Edits to a minibinder against Aec69

The target is the bacterial protein Aec69.

Target sequence: MIHLFKTCMITAFILGLTWSAPLRAQDQRYISIRNTDTIWLPGNICAYQFRLDNGGNDEGFGPLTITLQLKDKYGQTLVTRKMETEAFGDSNATRTTDAFLETECVENVATTEIIKATEESNGHHVSLPLSVFDPQDYHPLLITVSGKNVN

Starting binder: SLERLLRALKRFAKHLNEDELKVLKKVIENHSDEISELVKNPKNMSLSEIKKALREIISKFKKDLKDEEVAEKIMKFLFRALAFLKYEEQ

This is the structural model for those sequences.
Amino acid sequence: MIHLFKTCMITAFILGLTWSAPLRAQDQRYISIRNTDTIWLPGNICAYQFRLDNGGNDEGFGPLTITLQLKDKYGQTLVTRKMETEAFGDSNATRTTDAFLETECVENVATTEIIKATEESNGHHVSLPLSVFDPQDYHPLLITVSGKNVN
Amino acid sequence: SLERLLRALKRFAKHLNEDELKVLKKVIENHSDEISELVKNPKNMSLSEIKKALREIISKFKKDLKDEEVAEKIMKFLFRALAFLKYEEQ
């Protein structure tokens, strides 16, 4: 049989490195996010459609405000804008939501980076840890999260 | 109006094959009243509100669309046309 009960040695190394206040609320919820369309509209407006999915978790989200940076291929920030979402994820029927970042079109957009998020909870805007976001490597726009590695 | 929507759809219809275009036409014909309400004042709706209303329309005939990929394509191009109308002058 394999070494199933070597958990205490592995646990000792892991616990020695974690004081884990960050594990409390921030690890309970999940958002996968992907760019599903980019639409060039009259008046030189670009709308970037994103789909957010709570992954089938039991706990949903209130309305979010997500701050995104559009960047060129060298990582230079071209535009910083906020995208708002409605509440989602309280049931299988509301598991996903679509959200739109609308901005004047700029050339050379290659990626977008999530740099901040807040959630409306009981009428208050509360900081949402960026660790909840799991950007999907789906076309056409690559999404990154501040403080996470991009593969 | 619905005529403006059809004109806007011509901008995007080249991405649909003949069978998909038949489905699109059937959706518009079968739900013309609901779609006509969406095109009345799209400027008063957010893109999220337009998408949500369109998804409700599409769900009503989703059992008649045996191909989820076709339904997604139809949704995409109807939404793009409505978004175009929202930002179009006059």

All structures and outcomes below are computed predictions, and none has been checked by experiment.

1. K52M and A83V edit the starting binder, the first baseline. K52 on helix 3 forms a salt bridge with target E86, and A83 on helix 4 lies against target L41. Predicted affinity is far lower, and the baseline stays. The mutant cannot be placed reliably on the target. Methionine removes a charge and valine may crowd L41, but their effects cannot be separated.

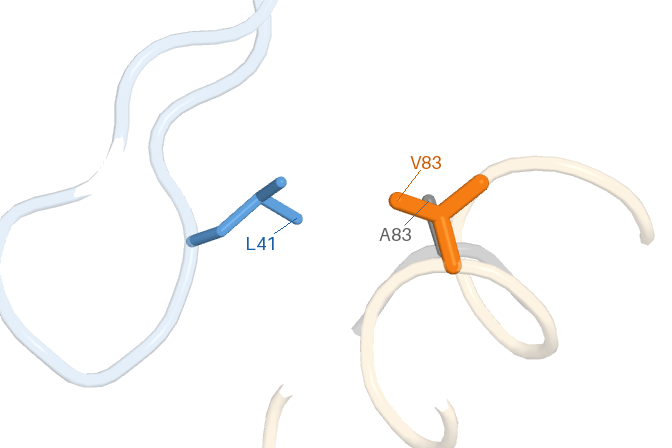
A83V beside target L41, with the old side chain gray, the new one orange and target residues blue. In every panel, a dashed line is a polar contact in that particular model; some don't hold up in repeat predictions, and the text doesn't count them.

2. K76H and F84L change helix 4, where K76 grazes target D37 and F84 rests on target P42. The mutant ranks lower and is dropped. Both new residues keep the same partners, so the contacts do not explain the decline.

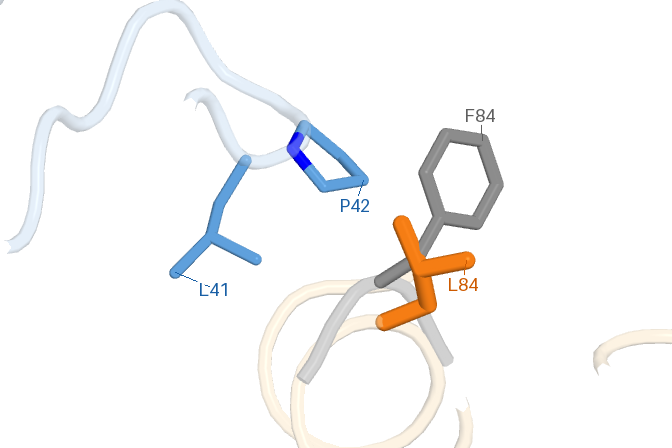
F84L with target L41 and P42.

3. L47Y replaces a helix 3 leucine touching target F100 and E102, while A83T replaces the alanine facing target L41. The calculation strongly disfavors the pair, and the baseline stands. No dependable binding geometry emerges. Both edits add bulk and a hydroxyl where nonpolar side chains may fit snugly.

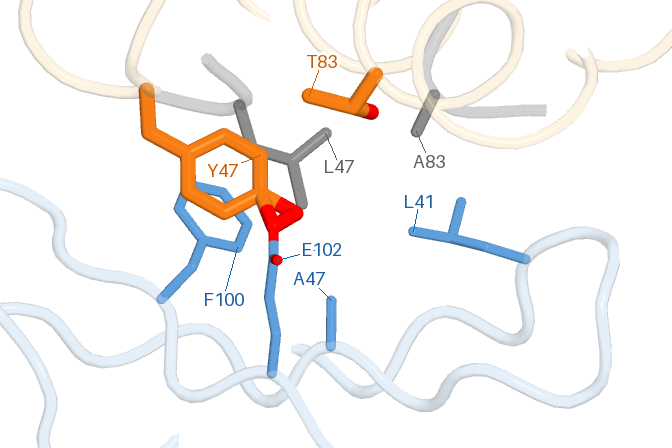
L47Y and A83T with target L41, A47, F100 and E102.

4. L47R and S48T alter neighbors that both contact target F100, with L47 also reaching target E102. The mutant is predicted to diminish binding sharply and is discarded. Its placement is uncertain. Arginine could in principle pair with E102, but losing leucine's nonpolar fit may matter more.

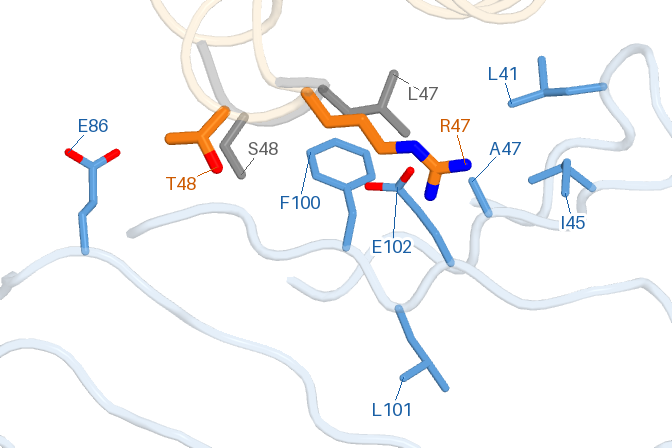
L47R and S48T, overlaid on the baseline pose, with target L41, I45, A47, E86, F100, L101 and E102.

5. R80K and Y87L fall on helix 4. R80 pairs with target D37 and touches I39; Y87 covers target L41, P42 and I45 and hydrogen-bonds to E102. The mutant ranks far lower and is set aside. No trustworthy complex is obtained. Lysine retains the charge, whereas leucine lacks both ring and hydroxyl, making Y87L the likelier cause.

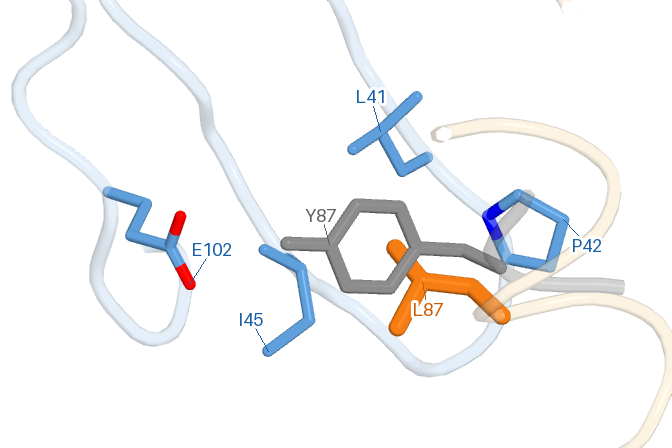
Y87L with target L41, P42, I45 and E102.

6. K52R and A83F revisit the lysine paired with target E86 and the alanine against target L41. Predicted affinity falls steeply, leaving the baseline in place. The binding mode is unresolved. Every enlargement of A83 has now accompanied a large loss, which suggests tight space, although none was made alone.

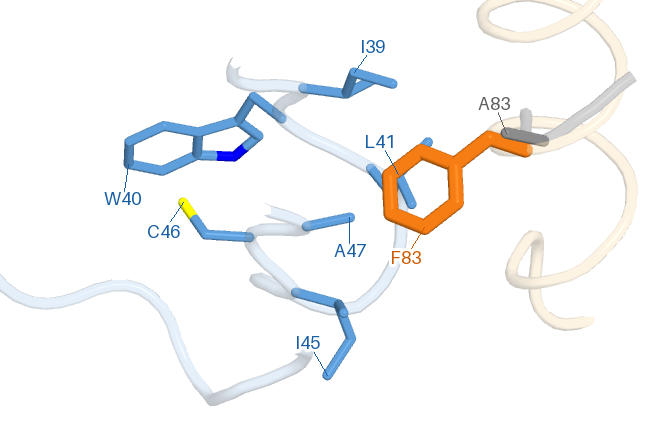
A83F, overlaid on the baseline pose, with target I39, W40, L41, I45, C46 and A47.

7. L47Q and F84M replace the leucine on target F100 and E102 and the phenylalanine on target P42. This mutant is heavily disfavored by the calculation and is not kept. It finds no convincing position on the target. Tyrosine, arginine and glutamine at binder position 47 have all accompanied large losses, consistent with a need for a nonpolar side chain.

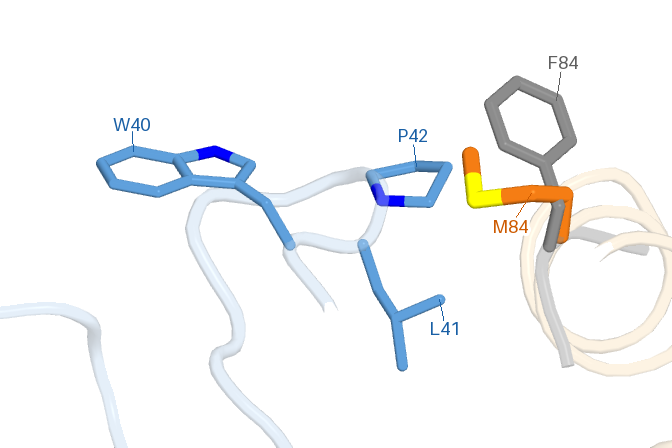
F84M, overlaid on the baseline pose, with target W40, L41 and P42.

8. R55K and E88I lie on helices 3 and 4. R55 forms a salt bridge with target D98 but sits near the like-charged target R51, and E88 only brushes target P42. Predicted affinity is essentially unchanged, so the baseline stays. K55 keeps the bridge without approaching R51, and I88 settles against P42. These apparent gains may be small or offsetting.

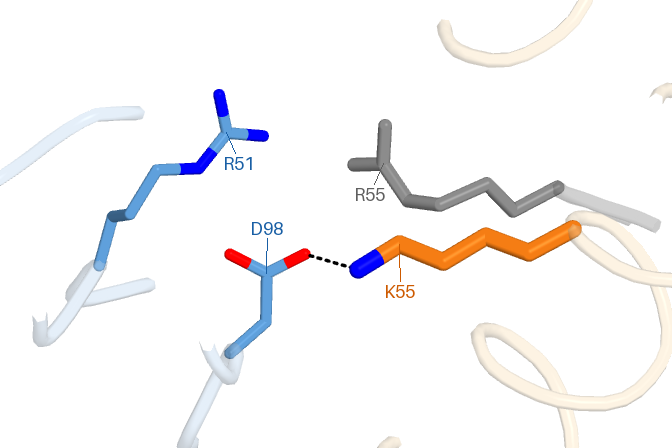
R55K with target R51 and D98.

9. K76W and F84T return to the lysine grazing target D37 and the ring on target P42. The edits are predicted to diminish binding and are dropped. W76 lies against target D37 and I39, T84 still touches P42, and binder K51 now comes close to target R51. That repulsion, or threonine's smaller nonpolar surface, may outweigh the tryptophan's added contact.

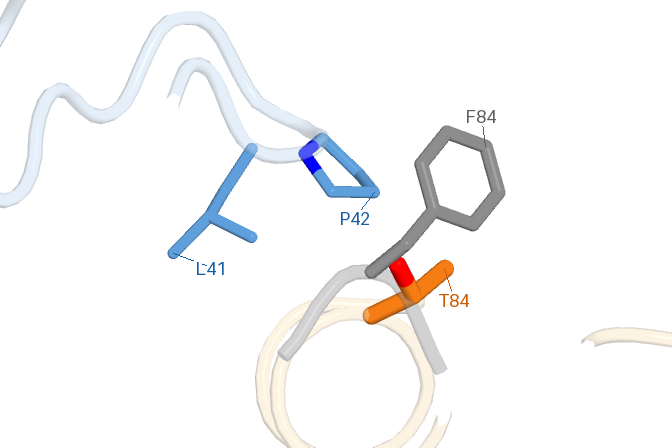
F84T with target L41 and P42.

10. K51Y and E72D change helices 3 and 4. Binder K51 hydrogen-bonds to target Q49 and lies across D98 and F100, while E72 scarcely reaches target R51. The mutant ranks higher and becomes the baseline. Y51 contacts target Q49, D98 and F100 and hydrogen-bonds to target R51; D72 has no persistent partner. An uncharged ring plausibly suits a site flanked by phenylalanine and arginine, though K51Y is not isolated.

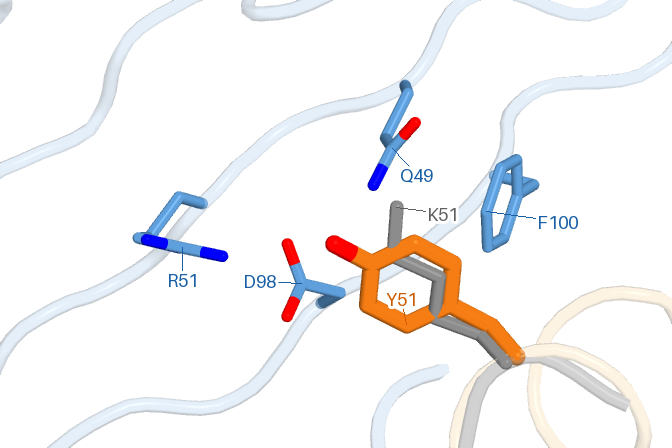
K51Y with target Q49, R51, D98 and F100.

11. K76D and R80S remove the positive charges near target D37, which K76 skims and R80 pairs with while touching target I39. Predicted affinity is lower, and neither edit is retained. Both positions lose steady contact. Binder L47 and S48 gain backbone-mediated hydrogen bonds to target E102 and F100, while Y51 loses target Q49 and R51. Uncovering I39 and placing an acid near D37 may both be costly.

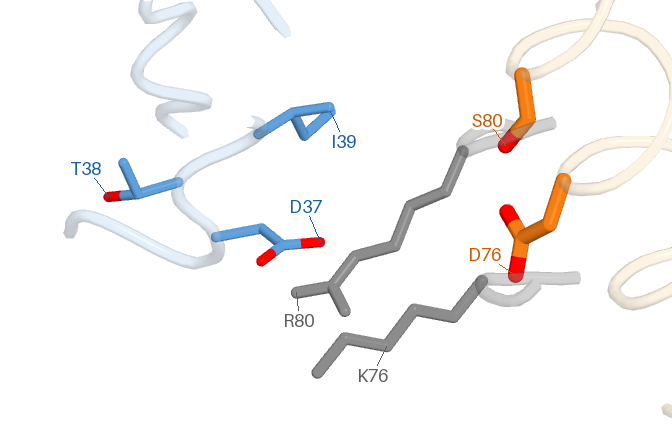
R80S and K76D with target D37, T38 and I39.

12. K52G and R80M replace the residues forming salt bridges with target E86 and D37, the latter also touching target I39. The pair is predicted to boost binding and becomes the baseline. G52 hardly meets E86, while M80 keeps the I39 contact. Binder L47 hydrogen-bonds through its backbone to target E102, and S48 bonds to the backbone of target E84 and F100. Y51 loses target Q49 and R51, and R55 no longer sits near target R51. The old bridges thus seem dispensable; unlike serine, methionine still covers I39, which may help explain the contrast with mutant 11.

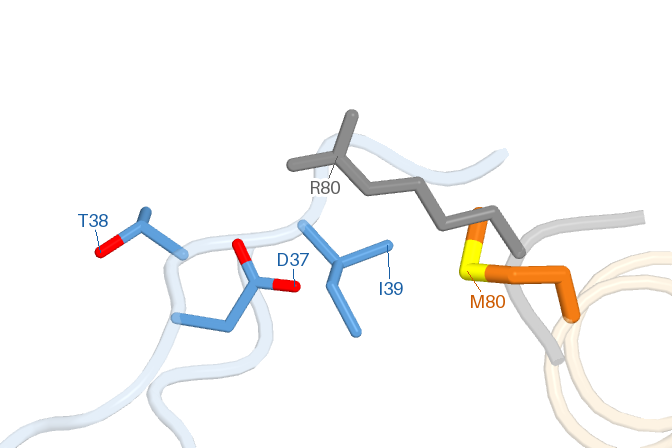
R80M with target D37, T38 and I39.

13. F79I and E88L edit helix 4, where F79 contacts target F100 and E88 now rests against target P42. The ranking is about level, and the baseline is retained. I79 still meets F100, but L88 only skirts P42. Binder Y51 gains target T97, and F84 loses a contact with target L41. An aromatic ring appears unnecessary at position 79.

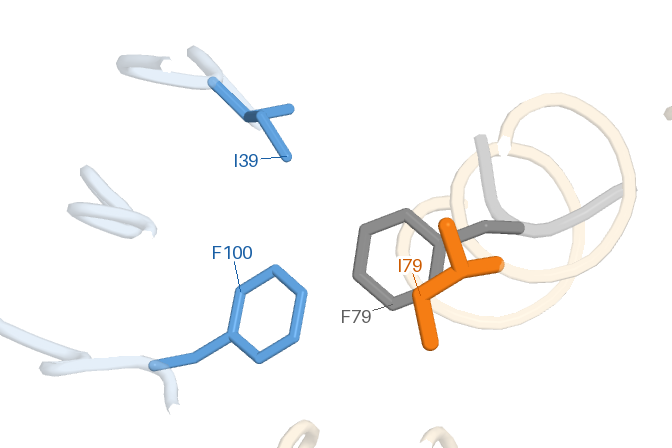
F79I with target I39 and F100.

14. F79H and F84L replace the rings touching target F100 and target L41 and P42, respectively. The calculation shows no clear preference, so the baseline stays. H79 keeps F100, and L84 keeps only P42. Leucine seems tolerated here, so the decline in mutant 2 may reflect K76H or the different background.

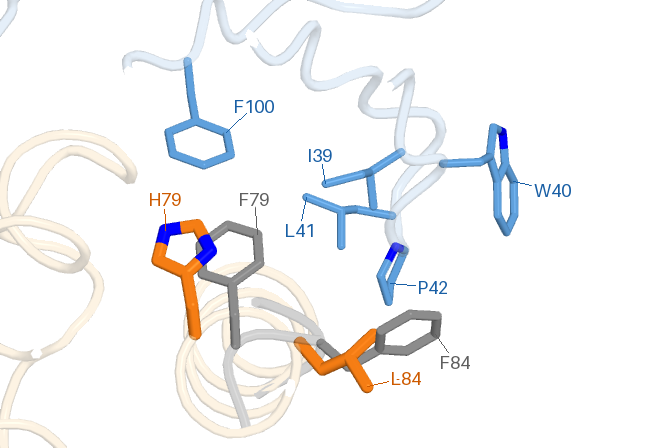
F84L and F79H with target I39, W40, L41, P42 and F100.

15. V39A changes a binder helix 2 residue with no lasting target contact. S48T changes a serine that touches target A99 and hydrogen-bonds to the backbone of target E84 and F100. Predicted affinity is higher, and both edits are kept. A39 remains off the interface. T48 retains A99 and the F100 bond but loses E84, and binder R55 regains its salt bridge with target D98. Threonine's methyl may improve the fit, though V39A could contribute. The result also points to L47R as the likelier problem in mutant 4.

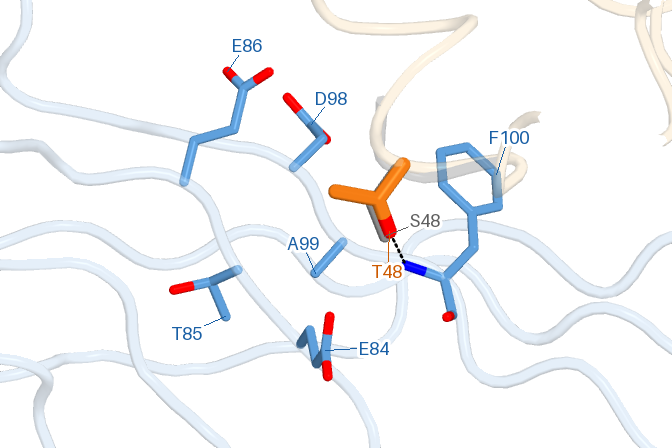
S48T with target E84, T85, E86, D98, A99 and F100.

Mutant 15 is the best design, carrying V39A, S48T, K51Y, K52G, E72D and R80M. Its interface is modelled with confidence, and its predicted affinity is far higher than that of the starting binder.

Final binder: SLERLLRALKRFAKHLNEDELKVLKKVIENHSDEISELAKNPKNMSLTEIYGALREIISKFKKDLKDEEVADKIMKFLFMALAFLKYEEQ

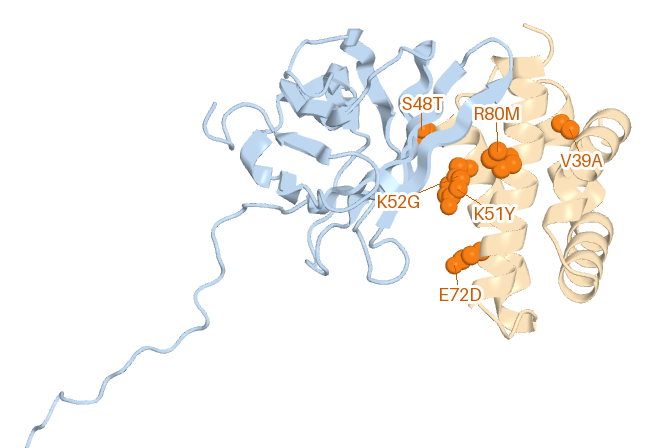
The final complex, with the target pale blue, the binder pale orange and side chains that differ from the start as orange spheres.

The predictions favor two helices covering the nonpolar residues of the target's strands. On binder helix 3, they favor leucine at 47 against target F100 and E102, a small hydroxyl side chain at 48 to bond with the F100 backbone, and tyrosine at 51 over target D98 and F100. A positive residue at 55 pairs with target D98, and the final arginine also hydrogen-bonds to target T96.

On binder helix 4, they favor methionine at 80 on target I39, alanine at 83 against target L41, and tyrosine at 87 spanning target L41, P42 and I45 while bonding to E102. Binder positions 79 and 84, facing target F100 and P42, are more permissive: isoleucine or histidine serves at 79, and leucine can serve at 84. Binder K76 and K86 add salt bridges to target D37 and E102 in the final model, whereas the original bridges from 52 and 80 appear expendable.

The calculations argue against polar or charged replacements at binder position 47, added bulk at 83, loss of the tyrosine at 87, and an acid at 76 combined with a short residue at 80. Because every mutant carries paired edits, these preferences for individual positions remain inferences.